Designing a minibinder for a STAS/SEC14 domain-containing protein

The target is a STAS/SEC14 domain-containing protein from Cyanophyceae.

Target sequence, possibly a single domain: MATVQFKSEISIELDQLLTGVAQLDTPDLEKLLIQVRQVLAHRQNPSLPALELELLQKINQAIPEEIQQKYNDLSAKMRSQTITPEEHQDLLKLIDIVEKADCDRLQHLIQLSQLRNISLAELMKQLQIHPQPVHV

Starting binder: MLFDDLDDDARRFLDEYLERFHEEFPDRADPYGRQRIKRFLKFAKLLFEAIEQNPNDDDLDPLFDQWVERRFKLEEELLKAYRRLQ

Co-folded model of the target and the binder:
């Protein structure tokens, strides 16, 4: 557990601060950039903590397991050529639900990346969201 | 209406996609085409907007390519199943 001690009052011009910033190693410079972006975003939107939490909750919202399992089961029947015409219609409805959820999640990811003023790819890295590998 | 806000490159890609889709399934036997095209366009629009905001971020190209490949694979499987059920 570490405590932070404040130094005595120090007056520094911005140019001197920026010179010191150039001496930071890469990890510390990246940390500083994130903090500056967060301060700027909060000034533009004081409701930022609540909005950010809402977006994170929506991004982490999973498709109900029952729906996902039925989608997987009917997809397997389609590939094994045992799907009935009624099951084929059911699968199309499940595809719509899954694709809508994917699109909504992408929309929320983009909104959060804009709120944090980082790229979509950077946000996905921070949230440990990985694109699934493409089958060859 | 859905297509009014697309730029010229996205509109041309959509036109090529619709032309190919009709060639592979020329009958009105695909009642899902309109809905799936809407979904494709919405997803593409979201990615294009993200790319425009960060034009130096090449990491978004794999996401778009992955999504397109999955959609084409799924379309082939659905078409094959539909033909079998006829």
């Amino acid at each position: 557990m570490a405590t932070v001690q404040f130094k005595s009052e120090i007056s520094i011009e911005l140019d001197q601060l920026l010179t010191g910033v150039a001496q930071l190693d890469t990890p510390d410079l990246e940390k500083l950039l994130i903090q500056v972006r967060q301060v700027l975003a909060h000034r533009q939107n004081p409701s930022l903590p609540a909005l950010e939490l809402e977006l994170l909750q929506k991004i982490n919202q999973a498709i109900p397991e029952e729906i996902q399992q039925k989608y997987n089961d009917l997809s397997a029947k389609m590939r094994s050529q045992t799907i009935t015409p009624e099951e084929h219609q059911d699968l199309l409805k499940l595809i719509d639900i899954v694709e809508k959820a994917d699109c909504d999640r992408l929309q929320h990811l983009i909104q959060l990346s804009q709120l944090r003023n980082i790229s979509l790819a950077e946000l996905m890295k921070q949230l440990q969201i990985h694109p699934q590998p493409v089958h060859v | 209406m859905l297509f009014d806000d697309l730029d010229d490159d996205a509109r041309r890609f959509l036109d090529e996609y619709l032309e190919r889709f009709h060639e592979e399934f020329p009958d009105r036997a695909d009642p899902y085409g309109r809905q799936r095209i809407k979904r494709f366009l919405k997803f593409a629009k979201l990615l294009f907007e993200a790319i425009e905001q960060n034009p130096n971020d090449d990491d978004l190209d794999p996401l778009f390519d992955q999504w397109v490949e999955r959609r084409f694979k799924l379309e082939e499987e659905l078409l094959k199943a539909y033909r079998r059920l006829q």

Every structure and outcome here is a model's prediction, and none has been tested by experiment.

1. Could you let me know whether the binder edit A50F is likely to hurt the interaction with the target? No, the predicted interaction stays about the same. Ala50, in the binder's second helix, has no consistent contact, whereas Phe50 rests against target Ile110. Meanwhile binder Leu46 loses target Leu106, and binder Gln66 loses target Pro131. These losses may cancel the new hydrophobic contact. The starting design remains the incumbent, the best so far.

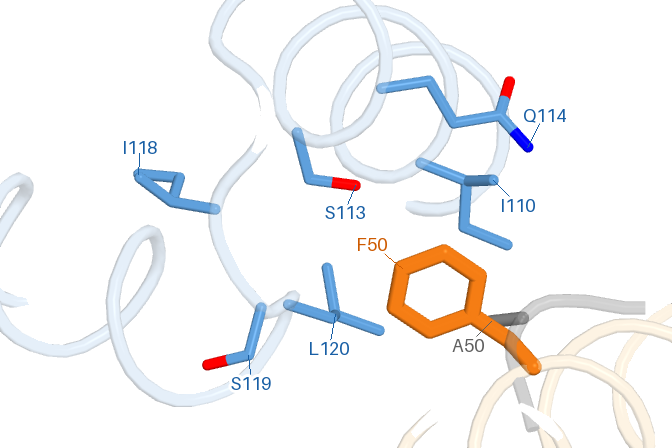
A50F near target Ile110, Gln114 and Leu120, with the old side chain gray, the new one orange and target residues blue. In every panel, a dashed line is a polar contact in that particular model; the text follows the consensus of the predictions, so the two can differ.

2. What is your verdict on L46A: a help, a hindrance, or neither for binding? Neither, according to the prediction. Binder Leu46 lies against target Leu106, Gln107 and Ile110, while the short alanine only grazes Cys103. Other contacts rearrange: binder Arg36 loses its salt bridge to target Glu99, which binder Arg71 now meets. Leucine's packing therefore seems dispensable, but the edit is not kept.

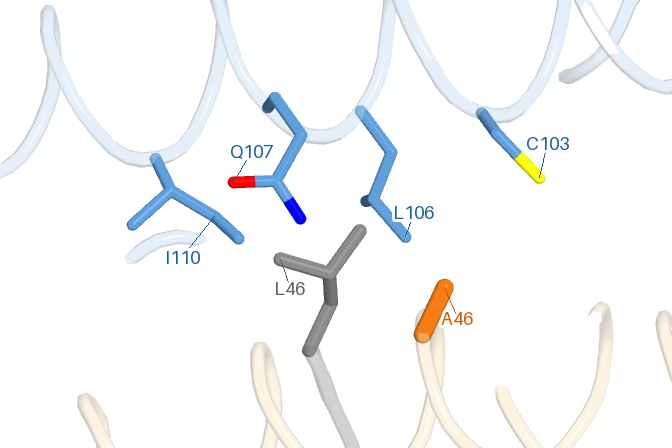
L46A beside target Cys103, Leu106, Gln107 and Ile110.

3. Compared with the incumbent, does the mutant with L47P and K73Y have improved binding? No, predicted binding declines sharply, and the mutant cannot be placed reliably on the target. Beforehand, binder Leu47 contacts target Leu106, and binder Lys73, in the third helix, brushes target His135. Proline lacks the backbone hydrogen that a helix needs for hydrogen bonding, so damage to the second helix is a plausible cause, though the edits are not separated. Both are discarded.

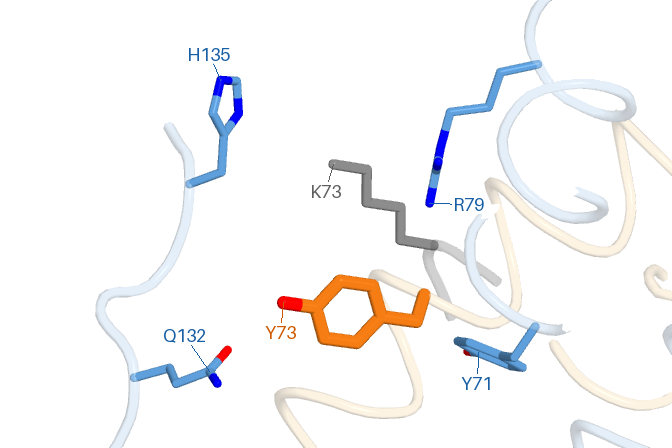
K73Y, overlaid on the earlier design's pose, with target Tyr71, Arg79, Gln132 and His135.

4. After R70Y, does the binder attach better than before? No, it is predicted to attach less well. Arg70, in the binder's third helix, forms a hydrogen bond with target Gln132. A rigid aromatic ring may be unable to reproduce a bond made by long, flexible arginine, but the mutant's placement is too uncertain to show what tyrosine does. Arg70 stays.

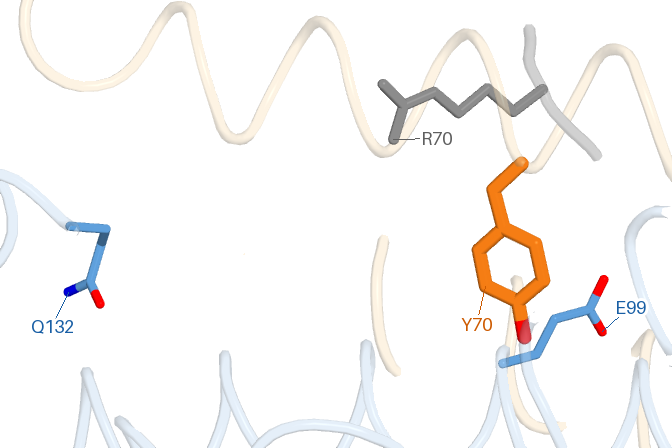
R70Y with target Glu99 and Gln132.

5. What effect does A50Q have on affinity for the target? Predicted affinity increases. Where alanine has no lasting partner, binder Gln50 reaches target Ile110 and Leu120. Binder Asp30 and Arg36 also pick up target Leu92 and Ile95, respectively, although binder Glu77 loses its salt bridge to target Arg79. Since phenylalanine brings no gain here, the benefit probably comes from glutamine's flexible reach more than from bulk. This mutant becomes the incumbent.

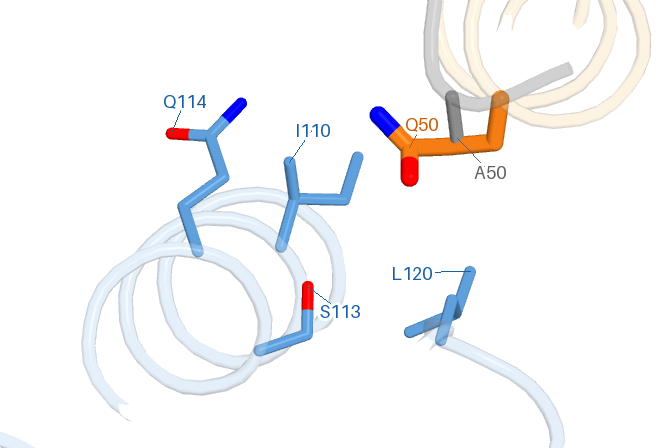
A50Q among target Ile110, Ser113, Gln114 and Leu120.

6. Should I worry about what F43Y and L47D do to binding, or can I relax? There is cause for worry: binding is predicted to worsen greatly, with no dependable arrangement of the complex. In the incumbent, binder Phe43 covers target Asp102, Cys103 and Leu106, and binder Leu47 shares Leu106. Putting a charged aspartate against that hydrophobic side chain is probably costly, although tyrosine's added hydroxyl could contribute. Neither edit is kept.

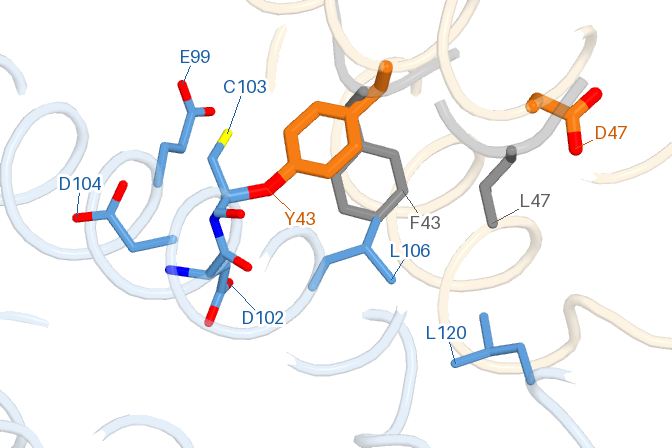
F43Y and L47D with target Asp102, Cys103, Leu106 and Leu120.

7. Are Y32Q and F43I likely to hurt the interaction? No, it is expected to stay much the same. Binder Tyr32 spans target Leu92, Lys93 and Asp96, of which glutamine keeps only Asp96. Binder Ile43 retains phenylalanine's contacts with target Cys103 and Leu106 and exchanges Asp102 for Gln107. Neither of these aromatic rings on the second helix appears essential, but the incumbent stands.

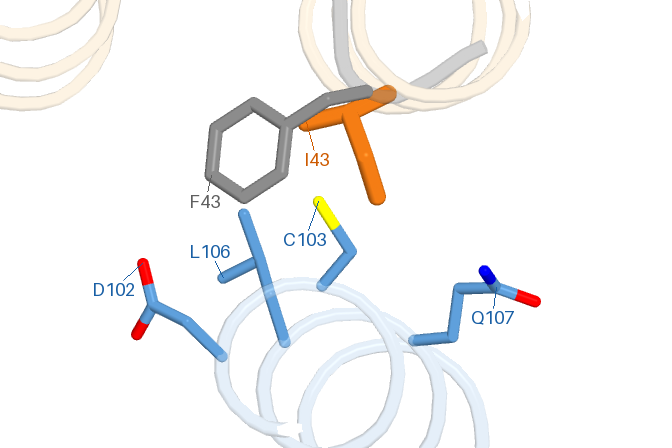
F43I beside target Asp102, Cys103, Leu106 and Gln107.

8. Are N54Y and P62E together a help, a hindrance, or neither? A help to predicted binding. Asn54, in the binder loop after the second helix, only skims target Ser119. Tyr54 lies against target Ile118 and Ser119 and hydrogen-bonds to the Ile118 backbone, while binder Gln50 gains a bond to the backbone of target Leu120. Binder position 62 has no stable contact before or after, but removing proline may steady the third helix, so either edit could matter. Both join the incumbent.

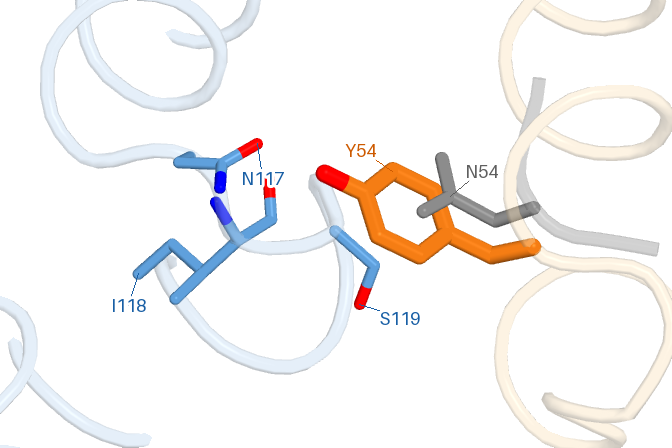
N54Y with target Asn117, Ile118 and Ser119.

9. Against this incumbent, does the mutant with Y32Q and K73V show improved binding? No, computed binding is on a par. Binder Gln32 again gives up target Leu92 and Lys93 while keeping Asp96. At binder position 73, lysine's glancing contact with target His135 gives way to valine packing against Val134. That hydrophobic contact may offset the loss, or both changes may matter little. Neither is carried forward.

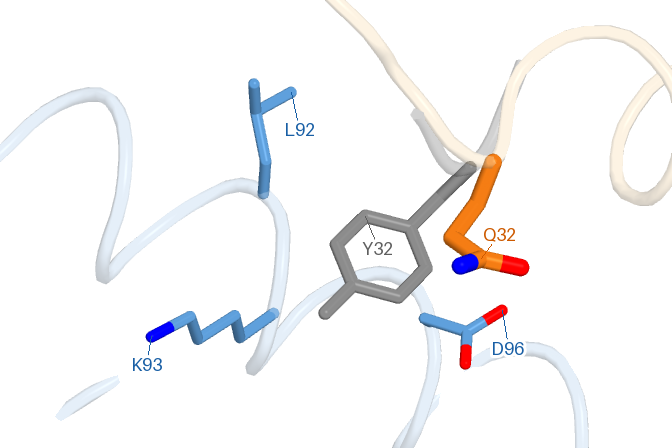
Y32Q beside target Leu92, Lys93 and Asp96.

10. Could you say whether the binder attaches better after Y32Q and E77R? No, it attaches less well in the model. Binder Gln32 keeps only target Asp96, as before. Binder Glu77 sits against target Met78 and Arg79, whereas Arg77 keeps Met78, leaves Arg79 and bonds to the backbone of target Val136. Farther off, binder Gln50 and Leu60 lose their packing against target Leu120. Since Y32Q is tolerated in other pairs, repulsion between the two arginines is a reasonable suspect. The pair is dropped.

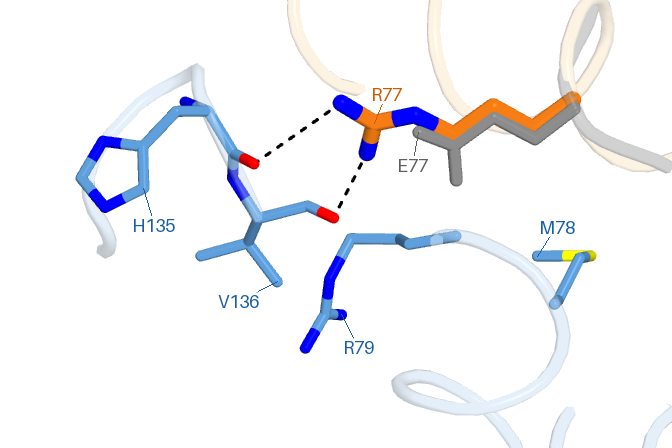
E77R with target Met78, Arg79, His135 and Val136.

11. How does A81T affect affinity? It has no discernible effect on predicted affinity. Ala81, late in the binder's third helix, contacts target Met78. Threonine preserves that contact and adds target His88. There seems to be room for a slightly larger, more polar side chain, but no reward for it, so alanine stays.

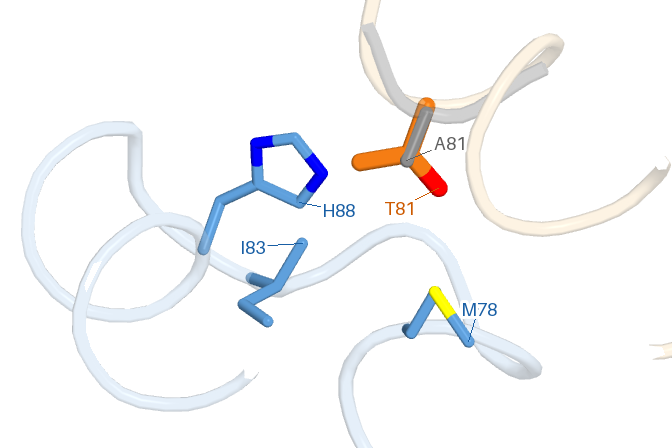
A81T near target Met78, Ile83 and His88.

12. Should I be hopeful or worried about L46F? Worried, as binding is predicted to become far weaker. Binder Leu46 now contacts target Ile110, and phenylalanine adds Gln107. Yet well away from the edit, binder Ala29, Asp30 and Tyr32 lose their respective contacts with target Gln89, Leu92 and Asp96. With alanine tolerated earlier, the likely problem is excess bulk that shifts the binder across the target. Leu46 is retained.

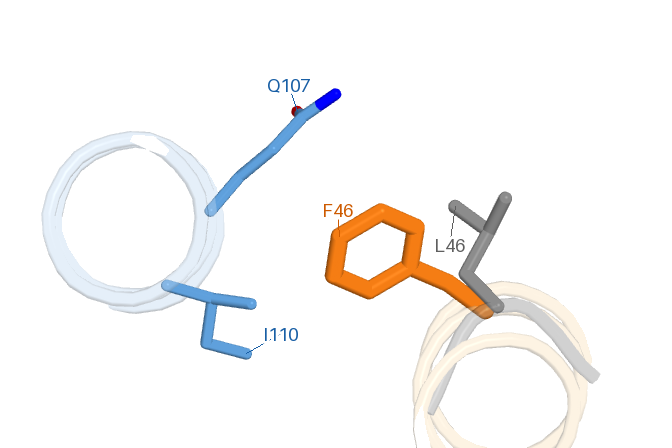
L46F with target Gln107 and Ile110, the old binder overlaid on the new pose.

13. Would L47V and D59L be likely to hurt the interaction? Yes, they are predicted to weaken it. Binder position 47 touches the target only lightly, at Leu120 before and Leu106 after. Binder Asp59 forms a salt bridge with target Lys125, which uncharged leucine trades for contact with target Ala121. Binder Gln50 and Tyr54 also lose their hydrogen bonds to the target backbone. These polar losses could explain the decline, though neither edit can be singled out. The incumbent holds.

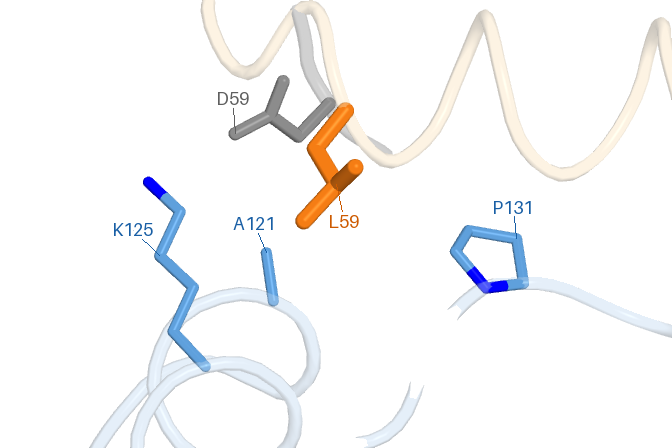
D59L with target Ala121, Lys125 and Pro131.

14. How would you judge L60D with Q66V: help, hindrance, or neither? A large hindrance to predicted binding, leaving no trustworthy placement of the binder. In the incumbent's third helix, Leu60 nestles against target Ser119, Leu120 and Ala121, while Gln66 just reaches target Pro131 and Val134. Burying aspartate's charge in leucine's place is the likelier cause, although valine also suits helices less well than glutamine. Both edits are rejected.

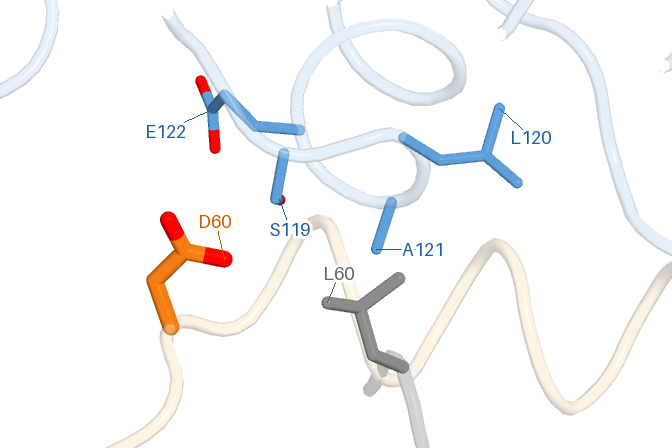
L60D, overlaid on the earlier design's pose, with target Ser119, Leu120, Ala121 and Glu122.

15. Does the mutant with Q53R and D58P bind better than the incumbent? Yes, predicted binding improves. Binder Gln53 has no regular partner, and Arg53 only brushes target Gln114 and Asn117. Binder position 58 makes no sustained contact in either form. Elsewhere, binder Tyr82 gains target His88 and binder Leu78 loses target Leu92. These contacts do not clearly explain the gain. Proline may help set the start of the third helix, but it is not tested alone. Both edits are kept.

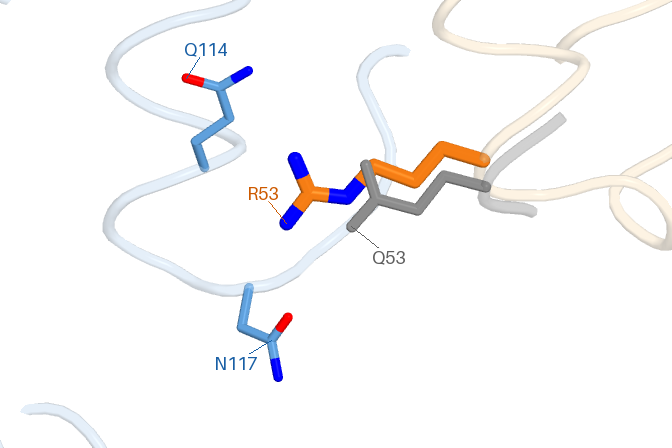
Q53R beside target Gln114 and Asn117.

16. With Y32Q and F43G, does the binder attach better? No, it is modelled to attach about as before. Binder Gln32 again retains only target Asp96. Glycine gives up the packing of binder Phe43 against target Asp102, Cys103 and Leu106, leaving a faint contact with Leu106. Binder Lys42 may compensate, since it now meets target Cys103 and hydrogen-bonds to target Gln107. The incumbent is unchanged.

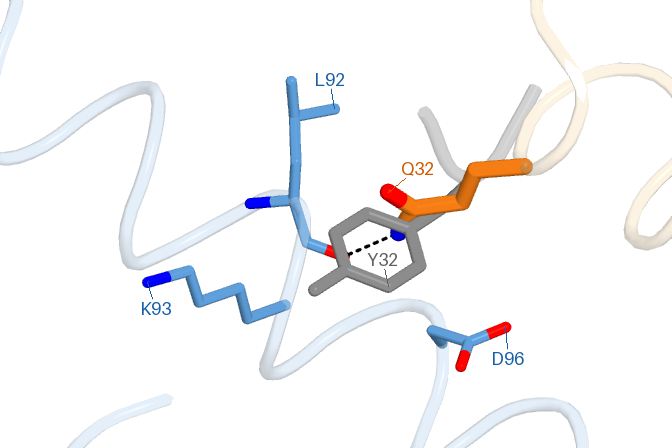
Y32Q with target Leu92, Lys93 and Asp96.

17. What do R36A and L74I do to affinity? Predicted affinity falls steeply. Binder Arg36 lightly touches target Leu92, Ile95 and Glu99, while alanine grazes only Glu99. Binder Leu74 presses against target Ile95, but isoleucine merely skims target Tyr71 and Glu99. Binder Ala29, Asp30 and Tyr32 lose contacts too. Isoleucine's branching near the backbone may spoil the fit, or arginine may matter more than its light contacts suggest. Neither edit is adopted.

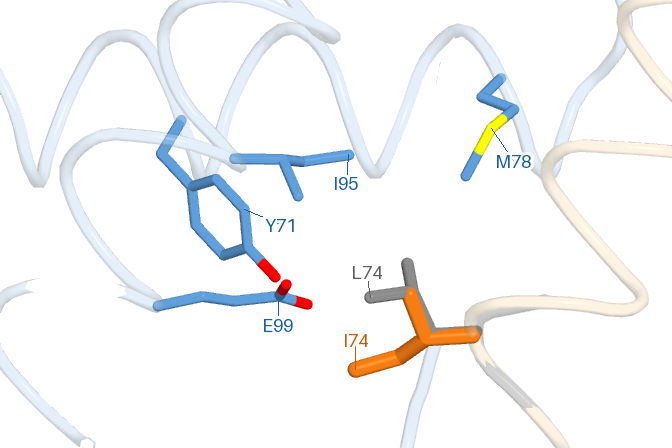
L74I among target Tyr71, Met78, Ile95 and Glu99.

The best design overall is mutant 15, which carries A50Q, Q53R, N54Y, D58P and P62E. It is predicted to bind far better than the start, with a confidently modelled interface.

Final binder: MLFDDLDDDARRFLDEYLERFHEEFPDRADPYGRQRIKRFLKFAKLLFEQIERYPNDPDLDELFDQWVERRFKLEEELLKAYRRLQ

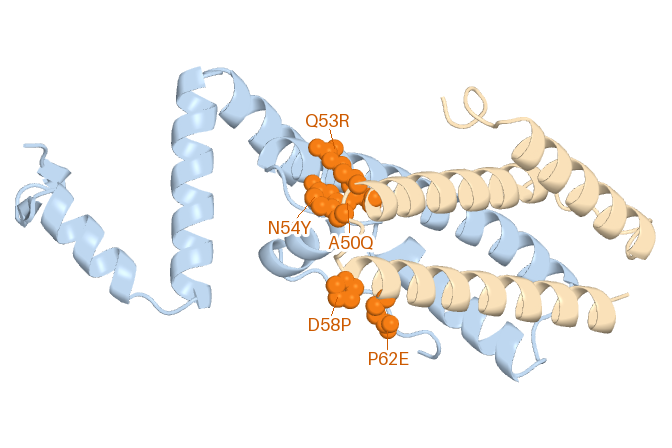
The whole final complex, with the target pale blue, the binder pale orange and side chains that differ from the start as orange spheres.

The predictions favor a binder that combines packing with hydrogen bonds to the backbone around target Ile118 to Leu120. On the binder, that suggests flexible, polar glutamine at 50, tyrosine at 54 and hydrophobic leucine at 60, with an acidic residue at 59 facing target Lys125. Only Gln50 shows its benefit alone, as Tyr54 arrives with Glu62, and Arg53 with Pro58.

Along the rest of the modelled interface, binder Leu74 and Leu78 cover target Ile95, and binder Arg70 bonds to target Gln132. Binder Glu77 and a small residue at 81 sit against target Met78. Binder Arg39 and Arg71, neither of them edited, form salt bridges with target Asp96 and Glu99. Binder positions 32 and 43 accept smaller side chains despite their broad contacts, and position 46 appears to suit leucine or something smaller.

The predictions argue against phenylalanine at binder position 46 and tyrosine at 70. With less certainty, because the edits come in pairs, they also discourage proline at 47, aspartate at 47 or 60, a positive charge at 77, L47V with D59L, and R36A with L74I.